Researcher: The target is a thymidylate kinase from an unclassified Acidobacteriota bacterium. The site is mostly helical and rich in leucine, valine and alanine, with a few glutamates and other polar residues among them. How does a minibinder cover that greasy surface while accommodating the polar groups?

Target: MENSLKYPGKLITLEGLDGCGKSTQVALEAERLRHSGFPVTVTREPGGTAVGQQVRDIVLHAERDAVTPLAELALMFAARAEHIEQVILPALRAGELVLCDRFTDSSVAYQGYGRGIPWEVIGSLENLLCQGVRPDLTVILEIDPATGVIRTGHRNRAASESATRFEQEGIEFFDRVRQGYREIARREPDRVRLVNGQGSIAEVHERVQQVVDEFLKAAGKRAVSQFEQGADFP

Starting binder: MSLIERIKALIKLIRKVIKSIKNGSISKDDAEEELRYVSRQLEKLLENNNDSPEVRKLFKEFIKYFVELIRLVIKRSQ

Modelled complex:
């Protein structure tokens, strides 16, 4: 098994508070990259596999105190291990760009800063279960915690759905998560980019695509041109 | 007990608890207590974790059983 630094593909993750628009931006960026000629796999965590979906249901919708912070973290990493094996590694080996809605940084932000689990515990799980797979680029969509609460509240009422376990947390929890994302970006500025998530969908996407294009240029990744693909090779 | 022996013992315990849940020989409260116990032991393992191929293999097995235990306990509480 090759580590993530040796795969021809690249893992790009989107991160941020609930309500920051990650799924919309992942879909828009995937469409743009595909039209430019990149092979792209879109996925998310938790989810992405049948097992991961079952874990998602438990983590998001179990009774508040039914799952301890450590059990929650373990569920996330079990789903992540399956997701890496079944989805992420095959796509990376095939040379694809993988756009993933949440990954290990979500566990640092939510279970680490939000729930109080030490980074060393999270790091141990990563070493044991993630096969050396790390994001090559992480884009964090930054919004105010209050904006996230408002947006998720409106979405839940419109869909007649109850709040998830994370959405049931107070503003102080989401402020800790936001500070966690800021610290992640501070510690790894070459990998992690904070992007202003306020504004229209199009405005936010312009910021996301600029960061992704800068990353792809620096990594030496180019879309296959029509002339190169059709003219020169059998 | 070595780290490997501790992980193996937890796997054995989890498998026993899972069997007891499925055949109805453990109460809801006792199953929840076993889940809490295993969770505390997991935290201790992670504080002292050594990263080796054998530990990774066993831990992957452990986490599969732990997830199954969590699912069974949570399903009964709904």
């Amino acid at each position: 098994m090759e580590n993530s630094l040796k795969y021809p593909g690249k893992l790009i993750t989107l991160e941020g508070l609930d309500g920051c628009g990650k799924s919309t931006q992942v879909a828009l960026e995937a469409e743009r990259l595909r039209h430019s000629g990149f092979p792209v796999t879109v996925t998310r965590e938790p989810g992405g596999t049948a097992v991961g979906q079952q874990v998602r249901d438990i983590v998001l919708h179990a009774e508040r105190d039914a799952v301890t912070p450590l059990a929650e973290l373990a569920l996330m990493f079990a789903a992540r291990a399956e997701h890496i094996e079944q989805v992420i590694l095959p796509a990376l080996r095939a040379g694809e760009l993988v756009l993933c809605d949440r990954f290990t940084d979500s566990s640092v932000a939510y279970q680490g800063y939000g729930r109080g689990i030490p980074w060393e515990v999270i790091g141990s799980l990563e070493n044991l279960l993630c096969q050396g797979v790390r994001p090559d680029l992480t884009v964090i969509l930054e919004i105010d915690p209050a904006t996230g609460v408002i947006r998720t509240g409106h979405r839940n009422r419109a869909a007649s759905e109850s709040a998830t376990r994370f959405e049931q947390e107070g503003i102080e929890f989401f402020d800790r998560v936001r500070q966690g994302y800021r610290e992640i970006a501070r510690r790894e500025p070459d990998r992690v980019r904070l992007v202003n998530g306020q504004g229209s969908i199009a405005e936010v996407h312009e910021r996301v695509q600029q960061v992704v294009d800068e990353f792809l240029k620096a990594a030496g990744k180019r879309a296959v041109s029509q002339f190169e693909q059709g003219a020169d090779f059998p | 007990m070595s780290l490997i022996e501790r992980i193996k013992a937890l796997i054995k315990l989890i498998r026993k608890v899972i069997k007891s849940i499925k055949n109805g020989s453990i109460s809801k409260d006792d199953a929840e207590e076993e889940l809490r116990y295993v969770s505390r032991q997991l935290e201790k393992l992670l504080e002292n974790n050594n990263d080796s191929p054998e530990v990774r293999k066993l831990f992957k097995e452990f986490i599969k059983y732990f997830v199954e235990l969590i699912r069974l306990v949570i399903k009964r509480s709904q």

Modeller: Mainly through its second and third helices. Every structure and binding outcome here is a computed prediction, with nothing measured. Each variant is compared with the reference, the best design so far.

Researcher: Take Glu43Lys with Phe59His. The binder's Glu43 grazes target Leu70, and its Phe59 rests on Leu125, Leu128 and Leu129.

Modeller: The pair is predicted to diminish binding, and no reliable pose emerges. A polar histidine probably suits that leucine cluster poorly, though the charge reversal may also matter.

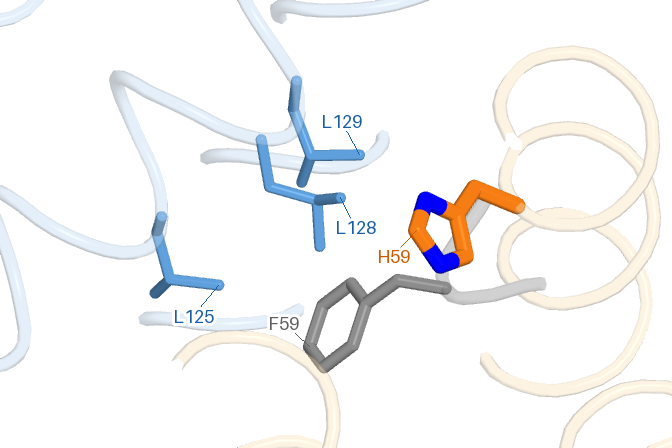
Phe59His beside target Leu125, Leu128 and Leu129, with the old side chain gray, the new one orange and target residues blue. Here and below, any dashes link polar atoms that lie close in one sampled model; the text goes by what most predictions agree on, which may be fewer bonds.

Researcher: What about Asp51Asn and Val55Trp? The binder's Asp51, in a loop, brushes target Asn127 and Leu128, while its Val55, on the third helix, just reaches Leu128.

Modeller: This variant is less likely to bind, by the model. Its placement is uncertain, so I can only suspect that tryptophan is too bulky there.

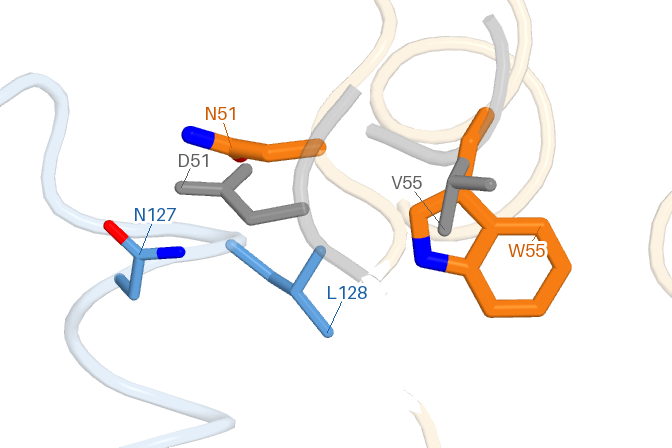
Asp51Asn and Val55Trp with target Asn127 and Leu128.

Researcher: And Leu42His? That leucine, on the binder's second helix, lies against target Leu70.

Modeller: It is predicted to diminish binding. There is no trustworthy pose, but spoiling a leucine pairing with a polar ring is a plausible cause.

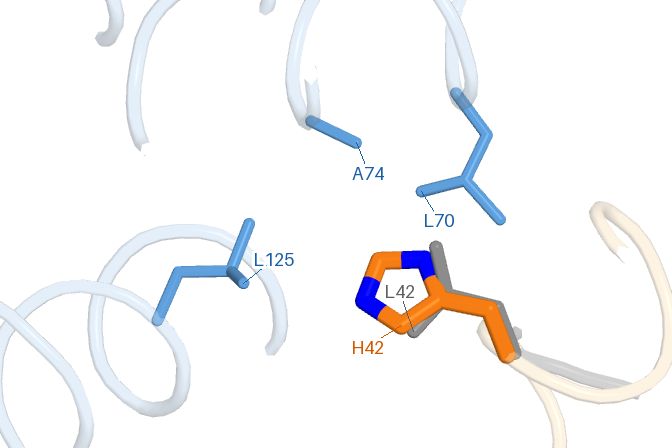
Leu42His, overlaid on the earlier design's pose, with target Leu70, Ala74 and Leu125.

Researcher: Consider Leu46Phe with Phe66Leu. The binder's Leu46 contacts target Val121, Ser124 and Leu125, with a backbone hydrogen bond to Ser124. Its Phe66 covers Ala74.

Modeller: By the model, binding becomes less likely, and the complex is unresolved. Both positions stay hydrophobic, which suggests that shape matters at one or both.

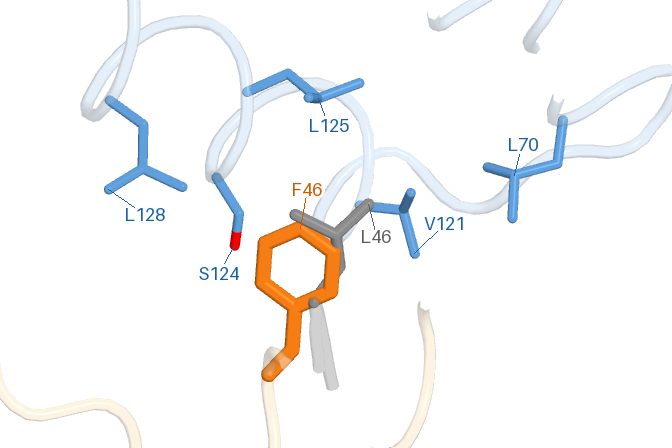
Leu46Phe, overlaid on the earlier design's pose, with target Leu70, Val121, Ser124, Leu125 and Leu128.

Researcher: How about Ile70Thr, on the binder's third helix? The isoleucine sits against target Ala71 and Leu75.

Modeller: That is predicted to boost binding greatly, and it becomes the reference. Threonine keeps Leu75 but releases Ala71. Elsewhere, the binder's Lys60 and Lys64 form salt bridges with target Glu85 and Glu82 respectively, and its Val67 reaches target Val55, although its Arg71 loses a hydrogen bond to Gln54. The smaller side chain may let the helix settle more favorably along its length.

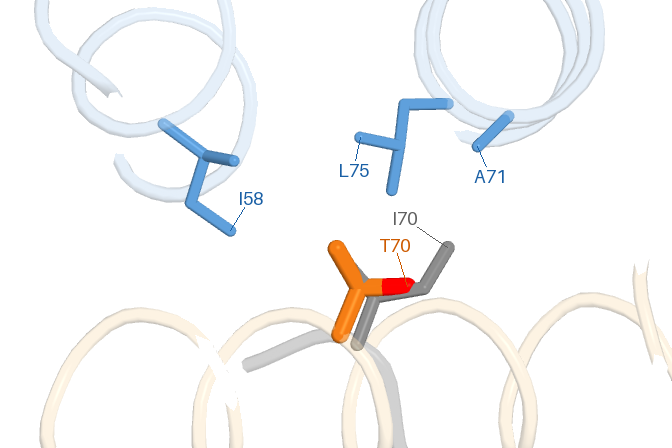
Ile70Thr with target Ile58, Ala71 and Leu75.

Researcher: Suppose Asp51Asn is paired with Ile74Gln. The binder's Asp51 skims target Asn127 and Leu128, and its Ile74 leans on the target's loop residues Ala62, Ala66 and Val67.

Modeller: The variant is more likely to bind, by the model, so both mutations carry forward. Asn51 stays peripheral, and Gln74 only brushes that loop and Ile58. The binder's Phe66 gains target Leu75, while its Leu46 loses Val121. Glutamine may suit a partly exposed edge, but neither mutation can take the credit alone.

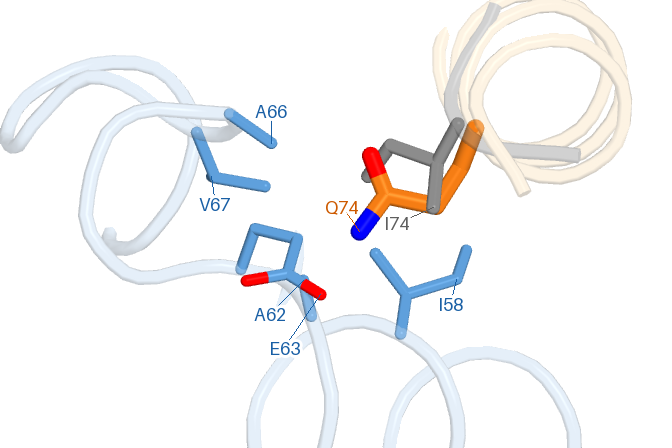
Ile74Gln with target Ile58, Ala62, Glu63, Ala66 and Val67.

Researcher: What does Arg56Glu do? The arginine, on the binder's third helix, lies against target Leu128.

Modeller: It is predicted to diminish binding sharply, leaving no dependable pose. Arginine's long hydrocarbon stem can cover a leucine while its charge stays in water. Glutamate is shorter and oppositely charged, and either difference could matter.

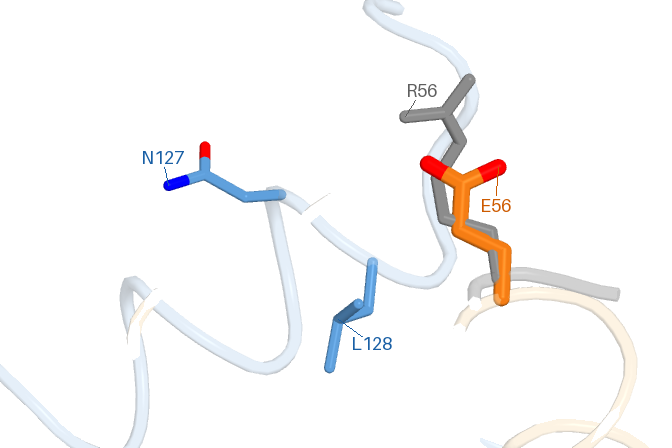
Arg56Glu with target Asn127 and Leu128.

Researcher: And Arg56Tyr with Asp29Lys? The binder's Arg56 has that same Leu128 contact, and its Asp29 has no lasting contact with the target.

Modeller: This one is far less likely to bind, by the model, and cannot be placed with confidence. Tyrosine may not reproduce arginine's flexible reach or charge, although Asp29Lys could contribute.

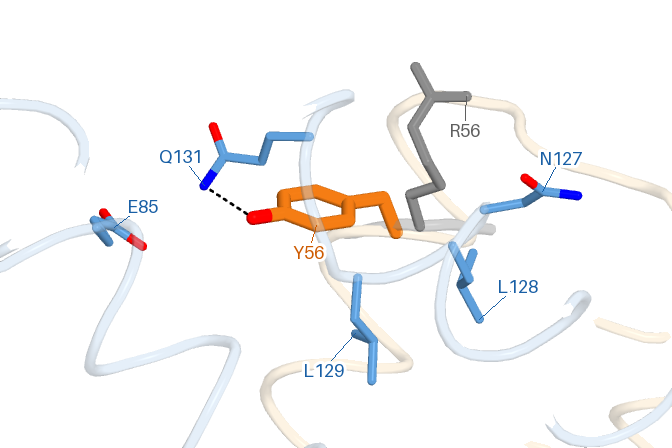
Arg56Tyr with target Glu85, Asn127, Leu128, Leu129 and Gln131.

Researcher: Take Glu43Asp with Lys64Phe. In the reference, the binder's Glu43 rests on target Leu70, and its Lys64 forms the salt bridge with Glu82.

Modeller: Together they are predicted to diminish binding. Asp43 still meets Leu70, Phe64 trades the salt bridge for packing against target Val51, Ala78 and Glu82, and the binder's Lys60 picks up Leu129. This variant cannot show which mutation is costly.

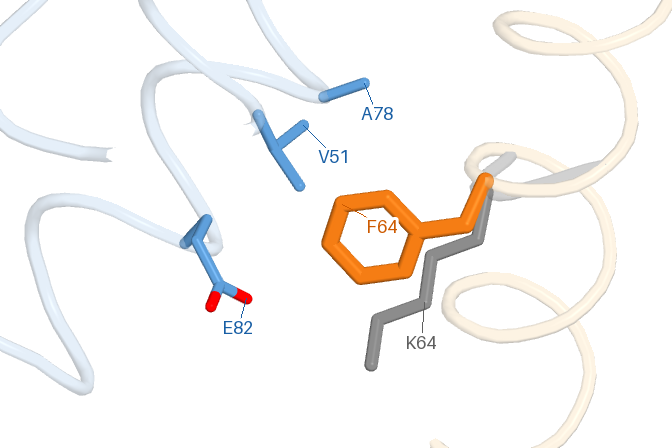
Lys64Phe with target Val51, Ala78 and Glu82.

Researcher: Then what about Glu43Asp alone, shortening the binder side chain that touches target Leu70?

Modeller: It too is less likely to bind, by the model, so Phe64 need not explain the previous result. The Leu70 contact remains and the binder's Asn51 settles against Asn127, so the contacts do not account for the decline. Aspartate's weaker preference for helices might.

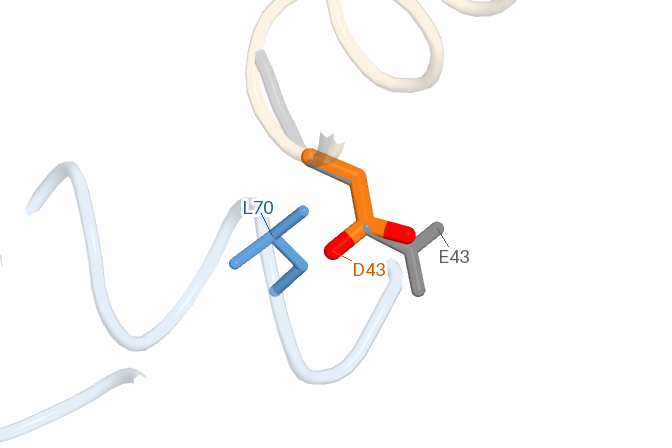
Glu43Asp with target Leu70.

Researcher: How do Arg71Phe and Gln74Leu fare? The binder's Arg71 contacts target Ile58, and its Gln74 grazes Ile58 and the neighboring loop.

Modeller: They are predicted to diminish binding severely. Phe71 keeps Ile58, Leu74 meets Ala66, and the binder's Leu46 regains Val121. However, its Phe66 loses target Leu75 and its Val67 loses target Val55. Greasier residues at this end may pull the helix away from more useful central packing.

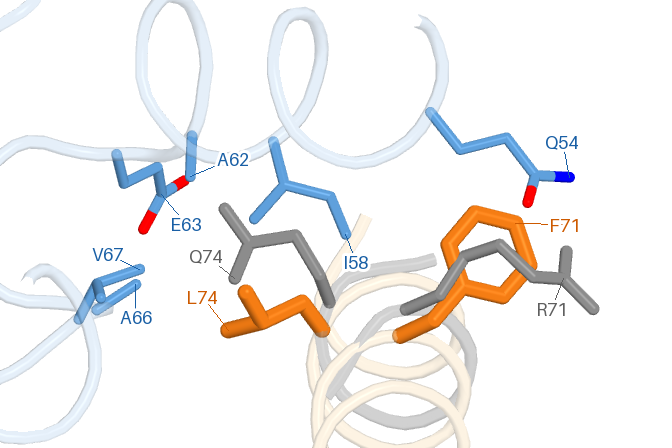
Gln74Leu and Arg71Phe with target Gln54, Ile58, Ala62, Glu63, Ala66 and Val67.

Researcher: Consider Val67Ile with Leu69Phe. The binder's Val67 nestles against target Val55 and Leu75, while its Leu69 makes no consistent target contact.

Modeller: Binding is much less likely, by the model, and no convincing pose appears. Isoleucine could crowd a snug spot, or phenylalanine could disturb the binder's own packing.

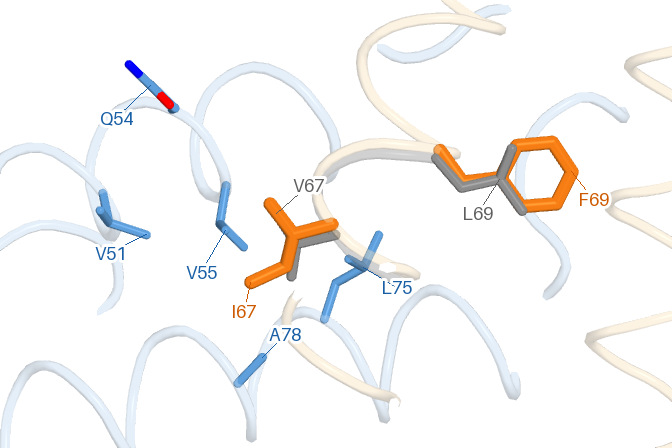
Val67Ile and Leu69Phe with target Val51, Gln54, Val55, Leu75 and Ala78.

Researcher: What about Lys64Leu with Phe66Tyr? The binder's Lys64 pairs with target Glu82, and its Phe66 spans Ala71, Ala74 and Leu75.

Modeller: This is predicted to boost binding and becomes the reference. Tyr66 keeps the same partners, and Leu64 packs against target Val51 and Glu82. The binder's Lys60 now bridges to Glu82 as well as Glu85, and touches Ala81 and Leu129. The interface may be gaining hydrophobic cover while keeping Glu82 paired, but the mutations' separate effects are unknown.

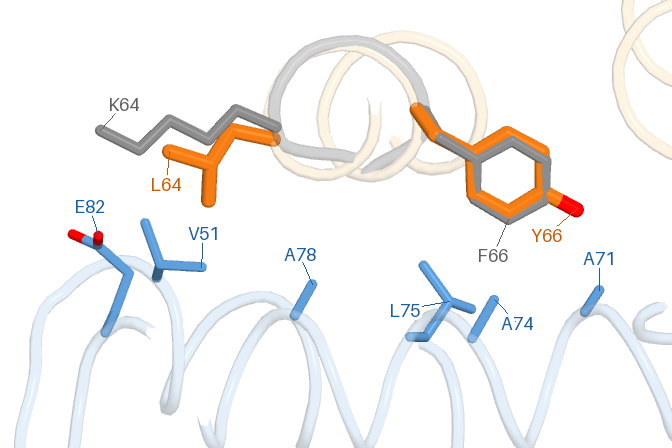
Phe66Tyr and Lys64Leu with target Val51, Ala71, Ala74, Leu75, Ala78 and Glu82.

Researcher: And Leu42Phe, where the binder's leucine meets target Leu70?

Modeller: The variant is less likely to bind, by the model. Phe42 reaches target Leu70, Ala74 and Leu125, and the binder's Ile63 gains Ala74, so lost contacts are not the explanation. Since histidine also fares worse here, leucine's shape may fit better than a ring.

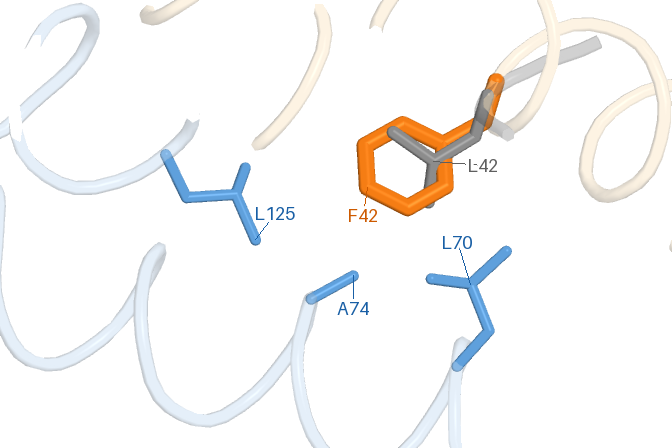
Leu42Phe with target Leu70, Ala74 and Leu125.

Researcher: Take Leu46Tyr with Arg56Ile. The binder's Leu46 touches target Ser124 and Leu125 and has the backbone hydrogen bond to Ser124. Its Arg56 covers Leu128.

Modeller: The combination is predicted to diminish binding greatly, with no credible pose. Either mutation could be responsible, since other variants with a ring at 46 or without Arg56 also fall behind.

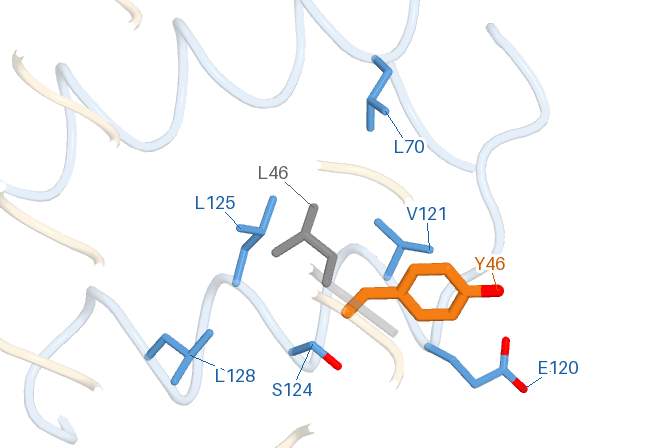
Leu46Tyr with target Leu70, Glu120, Val121, Ser124, Leu125 and Leu128.

Researcher: Which design comes out best?

Modeller: The one carrying Asp51Asn, Lys64Leu, Phe66Tyr, Ile70Thr and Ile74Gln. It has a confidently modelled interface and is far more likely to bind than the start, by the model.

Final binder: MSLIERIKALIKLIRKVIKSIKNGSISKDDAEEELRYVSRQLEKLLENNNNSPEVRKLFKEFILYYVELTRLVQKRSQ

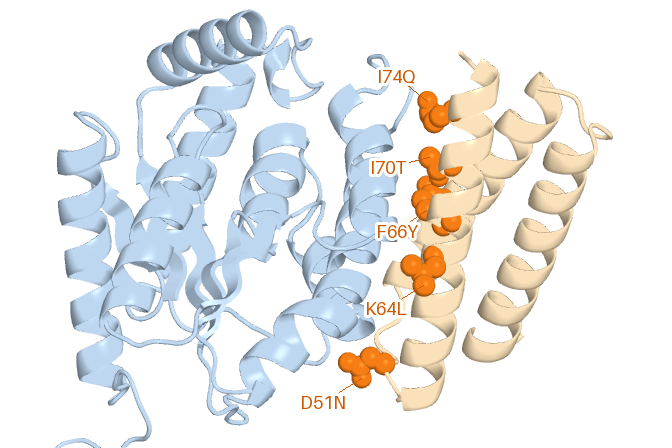
The whole final complex, with the target pale blue, the binder pale orange and side chains that differ from the start as orange spheres.

Researcher: So what does this target want from a binder?

Modeller: The predictions favor closely fitted hydrophobic packing. On the binder's second helix, that means leucines at 42 and 46, facing target Leu70, Ser124 and Leu125, with glutamate preferred to aspartate at 43. On the third, Arg56, Phe59 and Ile63 cover the patch around target Leu128 and Leu129, while Leu64, an aromatic at 66 and a compact Val67 cover the surface around target Val51, Val55 and Leu75. Lys60 supplies positive charge for target Glu82 and Glu85. The clearest single gain comes from the small threonine at binder position 70, and the favored design stays polar at 71 and 74.

The predictions discourage rings at binder position 42, replacing Arg56 and making 71 and 74 hydrophobic together. On the weaker evidence of paired mutations, they also discourage rings at 46, histidine at 59 and extra bulk at 55 or 67. A side chain that touches more of this target does not necessarily improve predicted binding.